Student: What chemical problem does this site on bacterial molybdopterin adenylyltransferase pose?

Tutor: Its helices and loops mix acidic, basic and nonpolar groups, so a binder must cover greasy patches while accommodating charges of both signs. All structures and binding outcomes here are computed, not measured.

Student: The target sequence is: MSEIPLRAAVITVSDRVHRGVYEDKSGPAAQASLKELGFEIVATVVVPDEAPAITDALLTWSSKAELVVTTGGTGCAPRDLTPEATMPVLERLVPGIAEKMRIAGSTFEPRSWLSRGVSGLRGRCLIVNLPGSPKGVIESLDAVGMVLIHAIRLANGDTAH

The starting minibinder is: QKVYSGEDYKAAYDFYKGIREGVIPGNSELISIIKKIDDNDDDDDDIEDKLFDEFLEAYKKDQ

Structure prediction before any mutation:
Amino acid sequence: MSEIPLRAAVITVSDRVHRGVYEDKSGPAAQASLKELGFEIVATVVVPDEAPAITDALLTWSSKAELVVTTGGTGCAPRDLTPEATMPVLERLVPGIAEKMRIAGSTFEPRSWLSRGVSGLRGRCLIVNLPGSPKGVIESLDAVGMVLIHAIRLANGDTAH
Amino acid sequence: QKVYSGEDYKAAYDFYKGIREGVIPGNSELISIIKKIDDNDDDDDDIEDKLFDEFLEAYKKDQ
């Protein structure tokens, strides 16, 4: 195979991980899942649950990768701000990705419907908000992984399958 | 604190899904932990994460 792997960045959004009082479990779970899908992980970063920090990380890595995923900050708690920090970065919304993830999670966990995560495009980069738990991250990527690859190829002008 | 790799979480999740879908027979310990996860009415995400870590630990013992 002579194809260059698509590049992905993983952004963990967590006050507790950022402060160093909790071990990041969801970031590594995302990395493992994305590697299995064929992505090269070009960055792993941790930011606090603060909209400017999240937005800055998204802007930085959307220019350097074809996929940027966040994990954490998509619930209904007061400091869950990842969707609001993500929306200004998105140029084109791709709502079906987040819908598919909520549907997949809801099979066994009705609280999956409370996720406020978003997904969309900035230039040639797809940005996806993932849940904040290792199980939720893996479940989401299992549900949408091939659709992410297809969307990225289309956004990069690749119409081959 | 126990530290599991992302690969550990991925493998454990695949096994968990296989049991839930009826493709893989689980042992009594694994099935008991799945029931705890299903019966958890608590909105505390830390409790759900601890239960899945319990599943992961039992999965690794079974391997």

Each trial alters the best binder so far, the incumbent. What comes of Lys10Leu with Asp49Gly?

Tutor: A predicted gain, and both are kept. In the binder's first helix, Lys10 meets target Ser33 and Ile138 and pairs with Glu36. Leucine gives up that salt bridge and lies against Ala32, Glu36 and Ile138, perhaps suiting this partly nonpolar patch. Gly49, in the third helix, sheds faint contacts. Neither substitution can be credited alone.

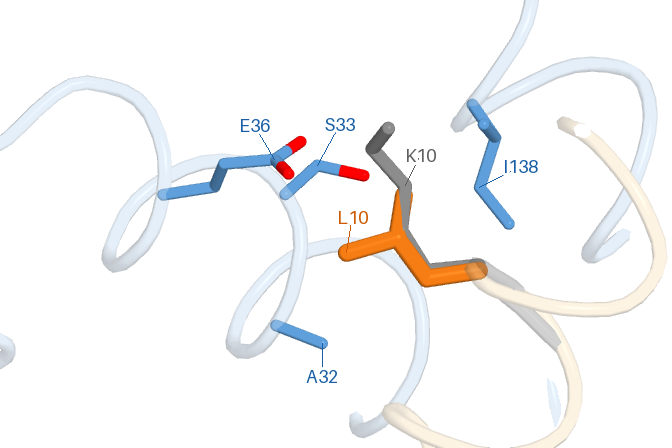
Lys10Leu beside target Ala32, Ser33, Glu36 and Ile138, with the old side chain gray, the new orange and target residues blue. Throughout, dashed lines are the polar contacts of just the one model drawn; the text counts only contacts that most of the models share.

Student: What about Tyr9Phe with Asn40Pro?

Tutor: The predicted loss is large. Lacking the hydroxyl, Phe9 keeps target Lys25 and Pro134 but loses Ala29. In a binder loop, Pro40 rests against target Arg111 without asparagine's backbone hydrogen bond. Either could be responsible.

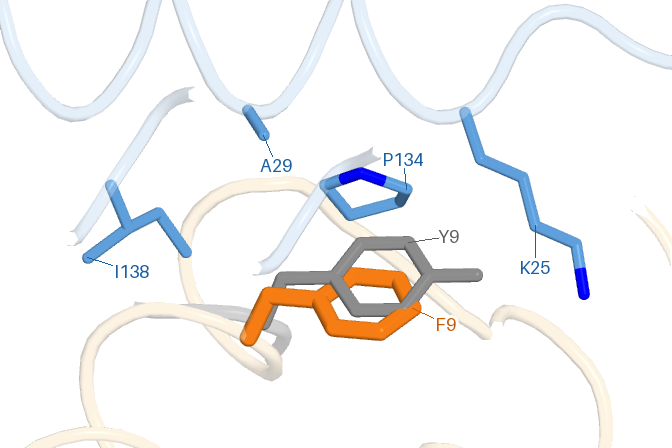
Tyr9Phe near target Lys25, Ala29 and Pro134.

Student: And Val3His?

Tutor: Predicted binding is essentially unchanged, so valine stays. This loop position gains a hydrogen bond to target Glu23, perhaps worth little when water competes for both partners.

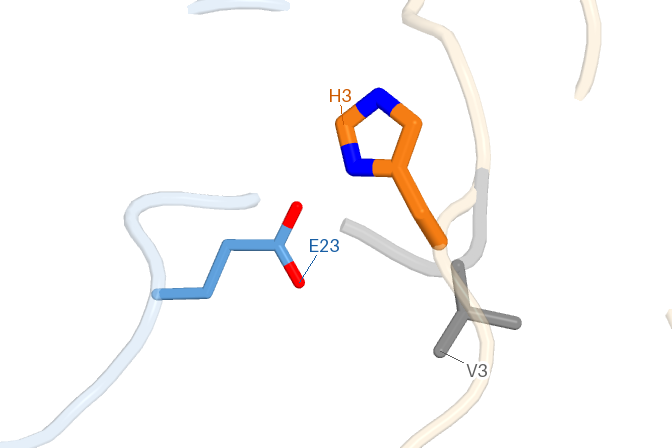
Val3His near target Glu23.

Student: How does Leu10Ile fare?

Tutor: It is a predicted tie, and leucine remains. Both isomers touch target Ala32, Glu36 and Ile138, suggesting that the patch tolerates either branching pattern.

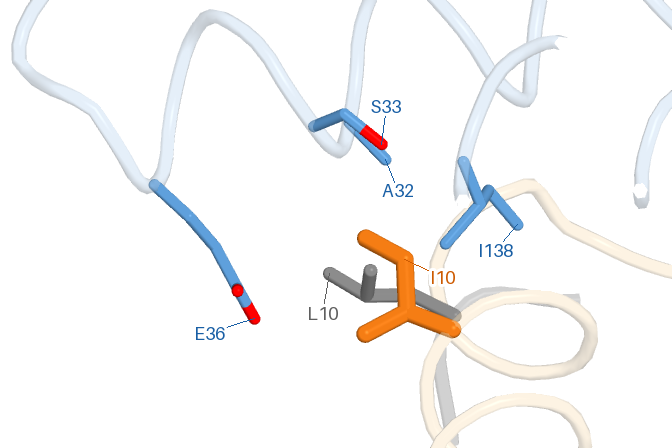
Leu10Ile among target Ala32, Glu36 and Ile138.

Student: What does Asn40Leu do?

Tutor: It brings a predicted gain and joins the incumbent. Leucine trades a backbone hydrogen bond to target Arg111 for packing against it, plausibly because arginine offers a hydrocarbon stem as well as a charge. Binder Ile37 now supplies a backbone hydrogen bond to Arg111, and binder Arg20 pairs with target Glu109.

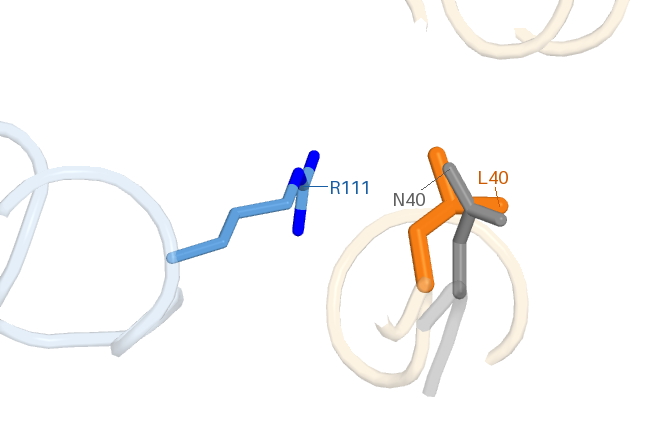
Asn40Leu beside target Arg111.

Student: And Tyr9Arg with Asp43Glu?

Tutor: A large predicted loss, with no reliable placement of the binder. Tyr9 normally lies against target Lys25, Ala29 and Pro134, while loop residue Asp43 only grazes the target. Putting a positive charge near that lysine is a plausible, unisolated cause.

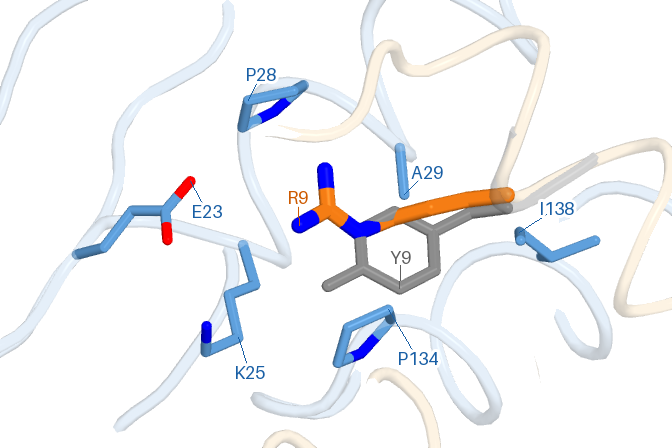
Tyr9Arg near target Lys25, Ala29 and Pro134.

Student: What happens with Phe52Trp?

Tutor: The models give a large loss. Phe52, in the third helix, lies against target Lys135; tryptophan also reaches Pro134. Meanwhile, binder Glu48 loses its packing with Lys135, and binder Arg20 its bridge to target Glu109. The bigger ring may displace the surrounding interface.

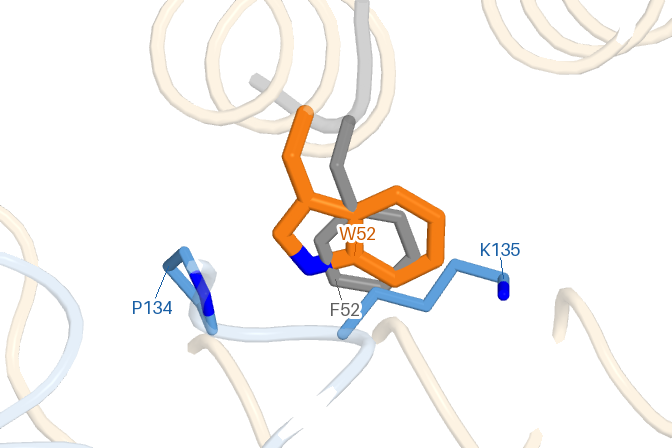
Phe52Trp beside target Pro134 and Lys135.

Student: And Leu40Met?

Tutor: No appreciable change is predicted, so leucine stays. Methionine also rests against target Arg111, suggesting that either nonpolar chain serves.

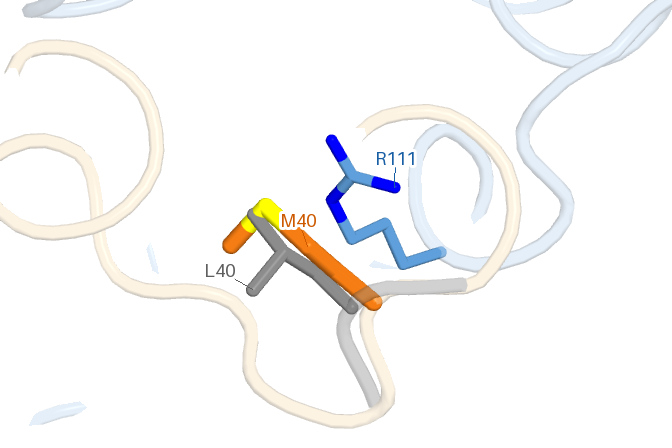
Leu40Met beside target Arg111.

Student: How about Tyr16His with Asp43Glu?

Tutor: That pair gives a predicted loss. In the first helix, histidine preserves tyrosine's contact with target Lys135, and Glu43, like aspartate, only brushes the region around target Gly75 and Arg111. These contacts leave the loss unexplained.

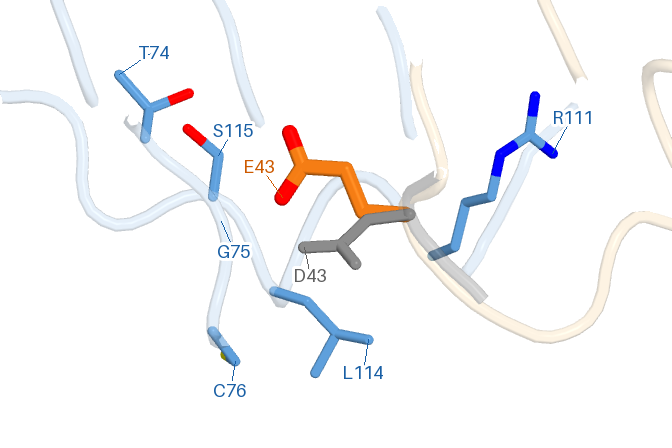
Asp43Glu near target Thr74, Gly75, Arg111 and Leu114.

Student: What of Tyr13Lys with Arg20Tyr?

Tutor: A large loss is predicted, and the binder's position becomes uncertain. Both sit in the first helix, where Tyr13 covers target Lys135, Ile138 and Glu139, and Arg20 bridges Glu109 and Glu139. Losing either the broad ring or those charge pairs could be costly.

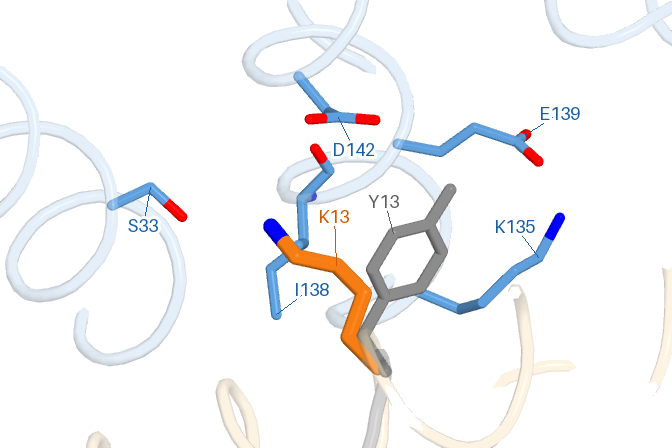
Tyr13Lys, laid onto the earlier design's pose, near target Lys135, Ile138 and Glu139.

Student: And Gly6Ile?

Tutor: It causes a large predicted loss, leaving no dependable docking. Gly6, in the first helix, skims target Pro28, Ala29 and Ala32. There is probably too little room for a side chain.

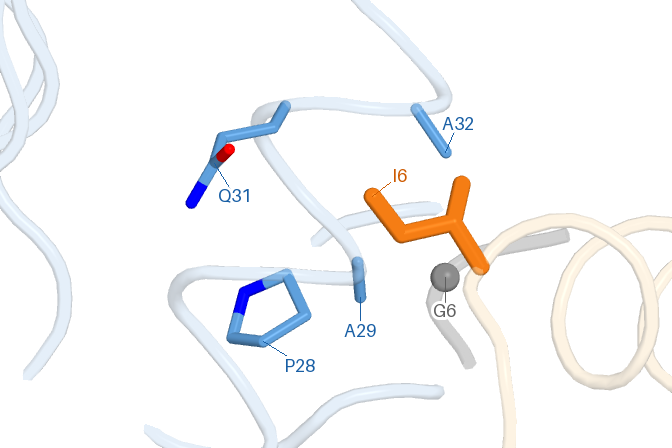
Gly6Ile, laid onto the earlier design's pose, facing target Pro28, Ala29 and Ala32.

Student: What follows from Tyr16Leu with Lys50Glu?

Tutor: A predicted gain, so both enter the incumbent. Leu16 touches target Lys135 more lightly than tyrosine does. In the third helix, Lys50 has no lasting contact, whereas Glu50 brushes target Tyr22 and Lys25. Reversing the charge near that lysine may help, but the contributions cannot be separated.

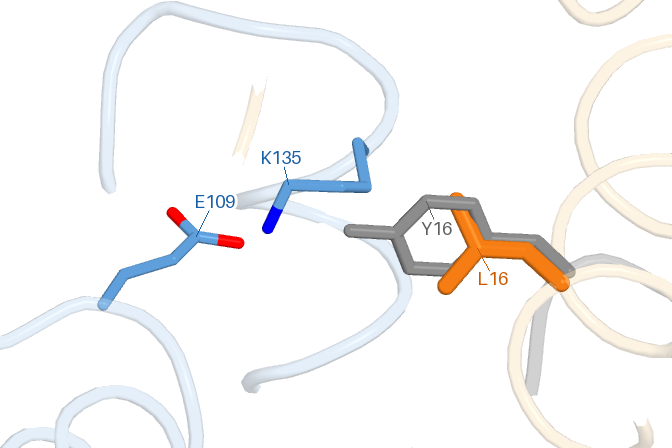
Tyr16Leu near target Glu109 and Lys135.

Student: And Asp42Pro with Asp45Leu?

Tutor: Together they produce a large predicted loss. Loop residue 42 goes from grazing target Arg111 to lying against it and Leu114. But Leu45, in the third helix, abandons aspartate's hydrogen bond to the backbone of target Gly132 and its contact with Ser133. The new packing may not repay that.

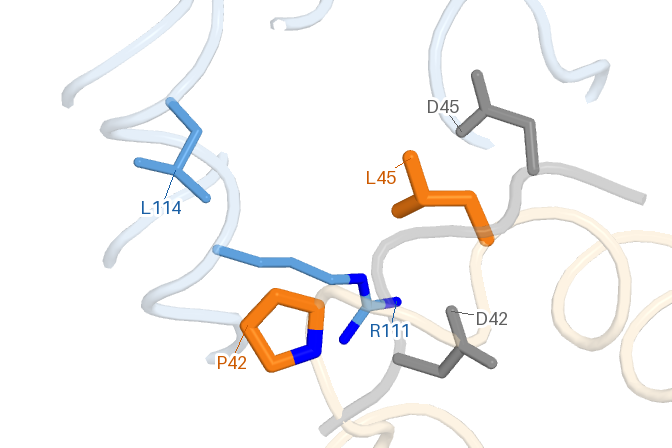
Asp45Leu and Asp42Pro near target Arg111 and Leu114, with the old binder laid onto the new pose.

Student: How do Asp43Tyr and Phe52Trp fare?

Tutor: Again, the predicted loss is large. In the incumbent, Asp43 hydrogen-bonds to the backbone of target Cys76; tyrosine instead bonds to Thr74 and covers Gly75. Trp52 again reaches target Pro134 and, given its effect alone, could explain the loss.

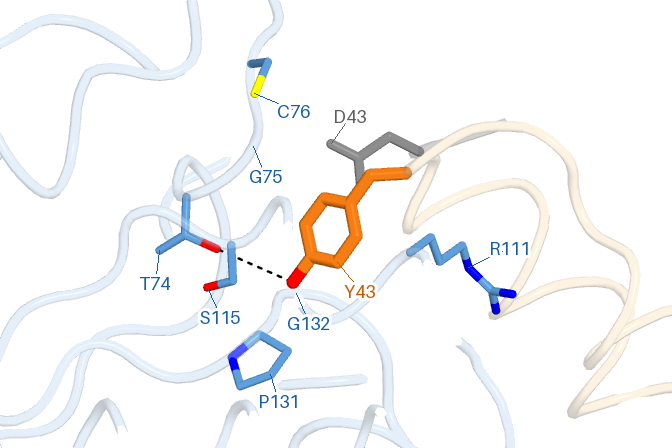
Asp43Tyr near target Thr74, Gly75 and Cys76.

Student: And Asp43Thr?

Tutor: The prediction holds level, and aspartate stays. Threonine touches target Arg111 and gives up both the Cys76 hydrogen bond and a like-charge approach to target Asp80. Those effects may cancel.

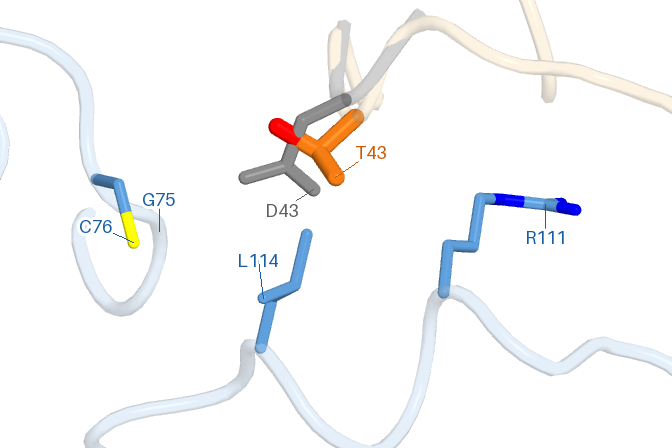
Asp43Thr near target Gly75, Cys76 and Arg111.

Student: What about Arg20Ala with Phe52Tyr?

Tutor: A large predicted loss follows. Alanine forfeits the bridges to target Glu109 and Glu139 and scarcely reaches Phe108. Tyr52, like tryptophan, extends from target Lys135 to Pro134. Lost charge pairing and extra bulk are both suspects.

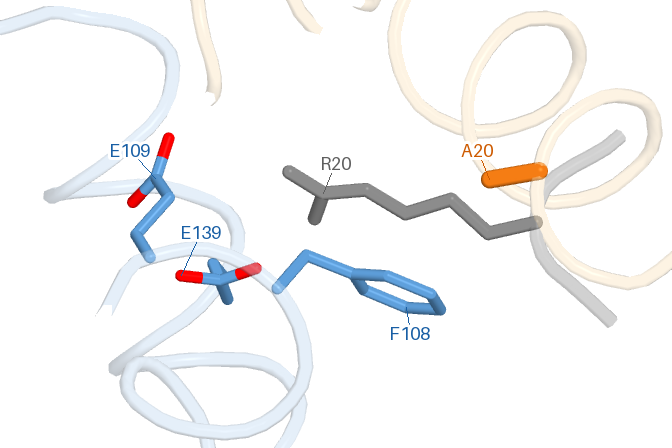
Arg20Ala near target Phe108, Glu109 and Glu139.

Student: And Gly6Ser with Glu48Asp?

Tutor: The outcome is a large predicted loss, without a trustworthy bound arrangement. Serine adds bulk opposite target Ala29. Glu48, in the third helix, normally pairs with target Arg111 and hydrogen-bonds to Ser133; the shorter aspartate may not span that gap. Either might suffice.

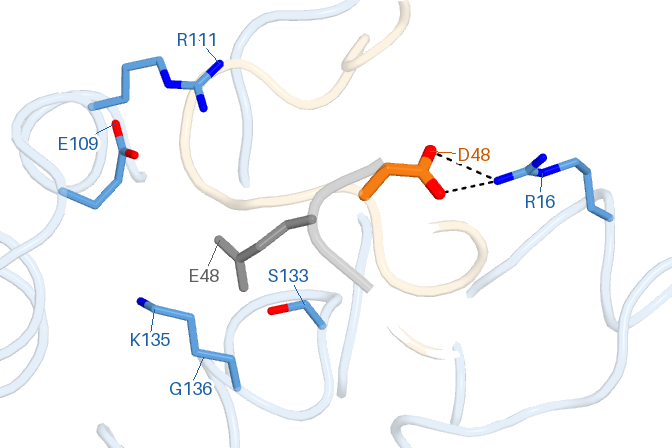
Glu48Asp near target Arg111, Ser133 and Lys135.

Student: What does Tyr13His with Glu48Ala give?

Tutor: It gives a large predicted loss. The smaller His13 retains target Ile138 and Glu139 but loses Lys135 and Asp142. Ala48 cannot form glutamate's bonds to target Arg111 and Ser133. Both thin the interface, so the blame stays unassigned.

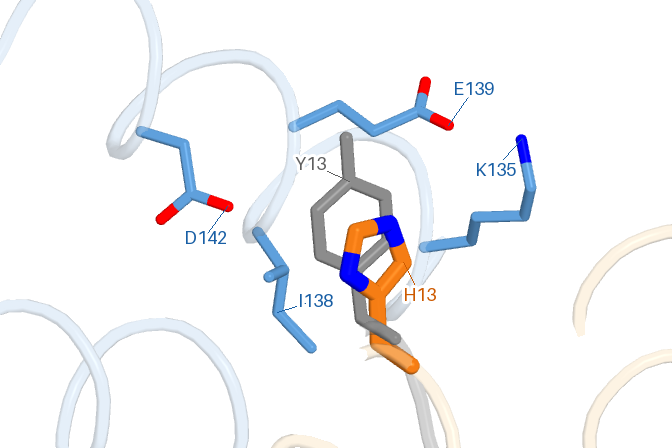
Tyr13His near target Lys135, Ile138, Glu139 and Asp142.

Student: And Asp38Arg with Asp45Asn?

Tutor: Predicted binding suffers a large loss. In the second helix, Arg38 removes a like-charge approach to target Glu109 but forms no salt bridge and loosens contact with Phe108. Asn45 still touches target Gly132, but loses the backbone hydrogen bond and Ser133. A carboxylate may matter there, though neither substitution is isolated.

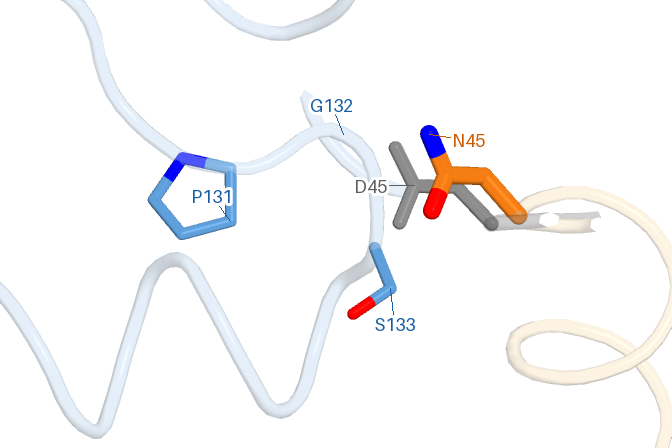
Asp45Asn near target Pro131, Gly132 and Ser133.

Student: Which design comes out best overall?

Tutor: The incumbent with Lys10Leu, Tyr16Leu, Asn40Leu, Asp49Gly and Lys50Glu, a large predicted gain over the start with a confidently modelled interface. Its sequence is: QKVYSGEDYLAAYDFLKGIREGVIPGNSELISIIKKIDDLDDDDDDIEGELFDEFLEAYKKDQ

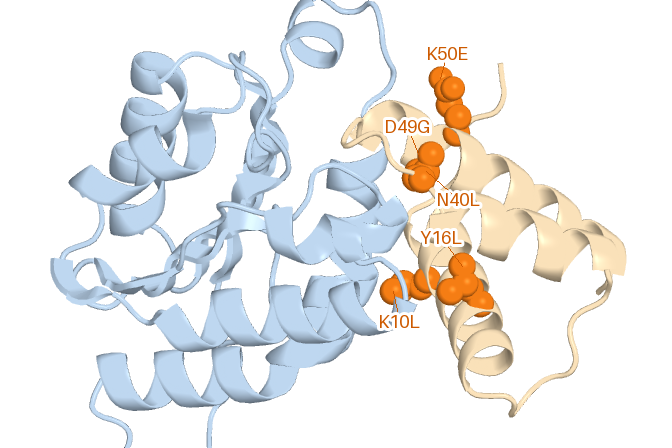
The whole final complex, with the target pale blue, the binder pale orange and side chains that differ from the start as orange spheres.

Student: So what does this target want from a binder?

Tutor: The predictions favor glycine at binder position 6, leucine or isoleucine at 10 beside target Ile138, leucine or methionine at 40 against target Arg111, and phenylalanine at 52 against target Lys135.

Other preferences rest on contacts and paired substitutions. The binder's Tyr9 and Tyr13 cover the surface around target Pro134 and Ile138. Its Arg20 pairs with target Glu109 and Glu139, its Asp45 bonds to the backbone of target Gly132, and its Glu48 links target Arg111 and Ser133. Binder Lys17, Asp46 and Asp53, never varied, pair with target Asp142, Arg16 and Lys25 respectively.

The predictions argue against bulk at binder position 6, larger rings at 52 and, less certainly, shortening or neutralizing the charged side chains at 20, 45 and 48. An added contact brings no predicted benefit by itself, especially if neighboring contacts give way.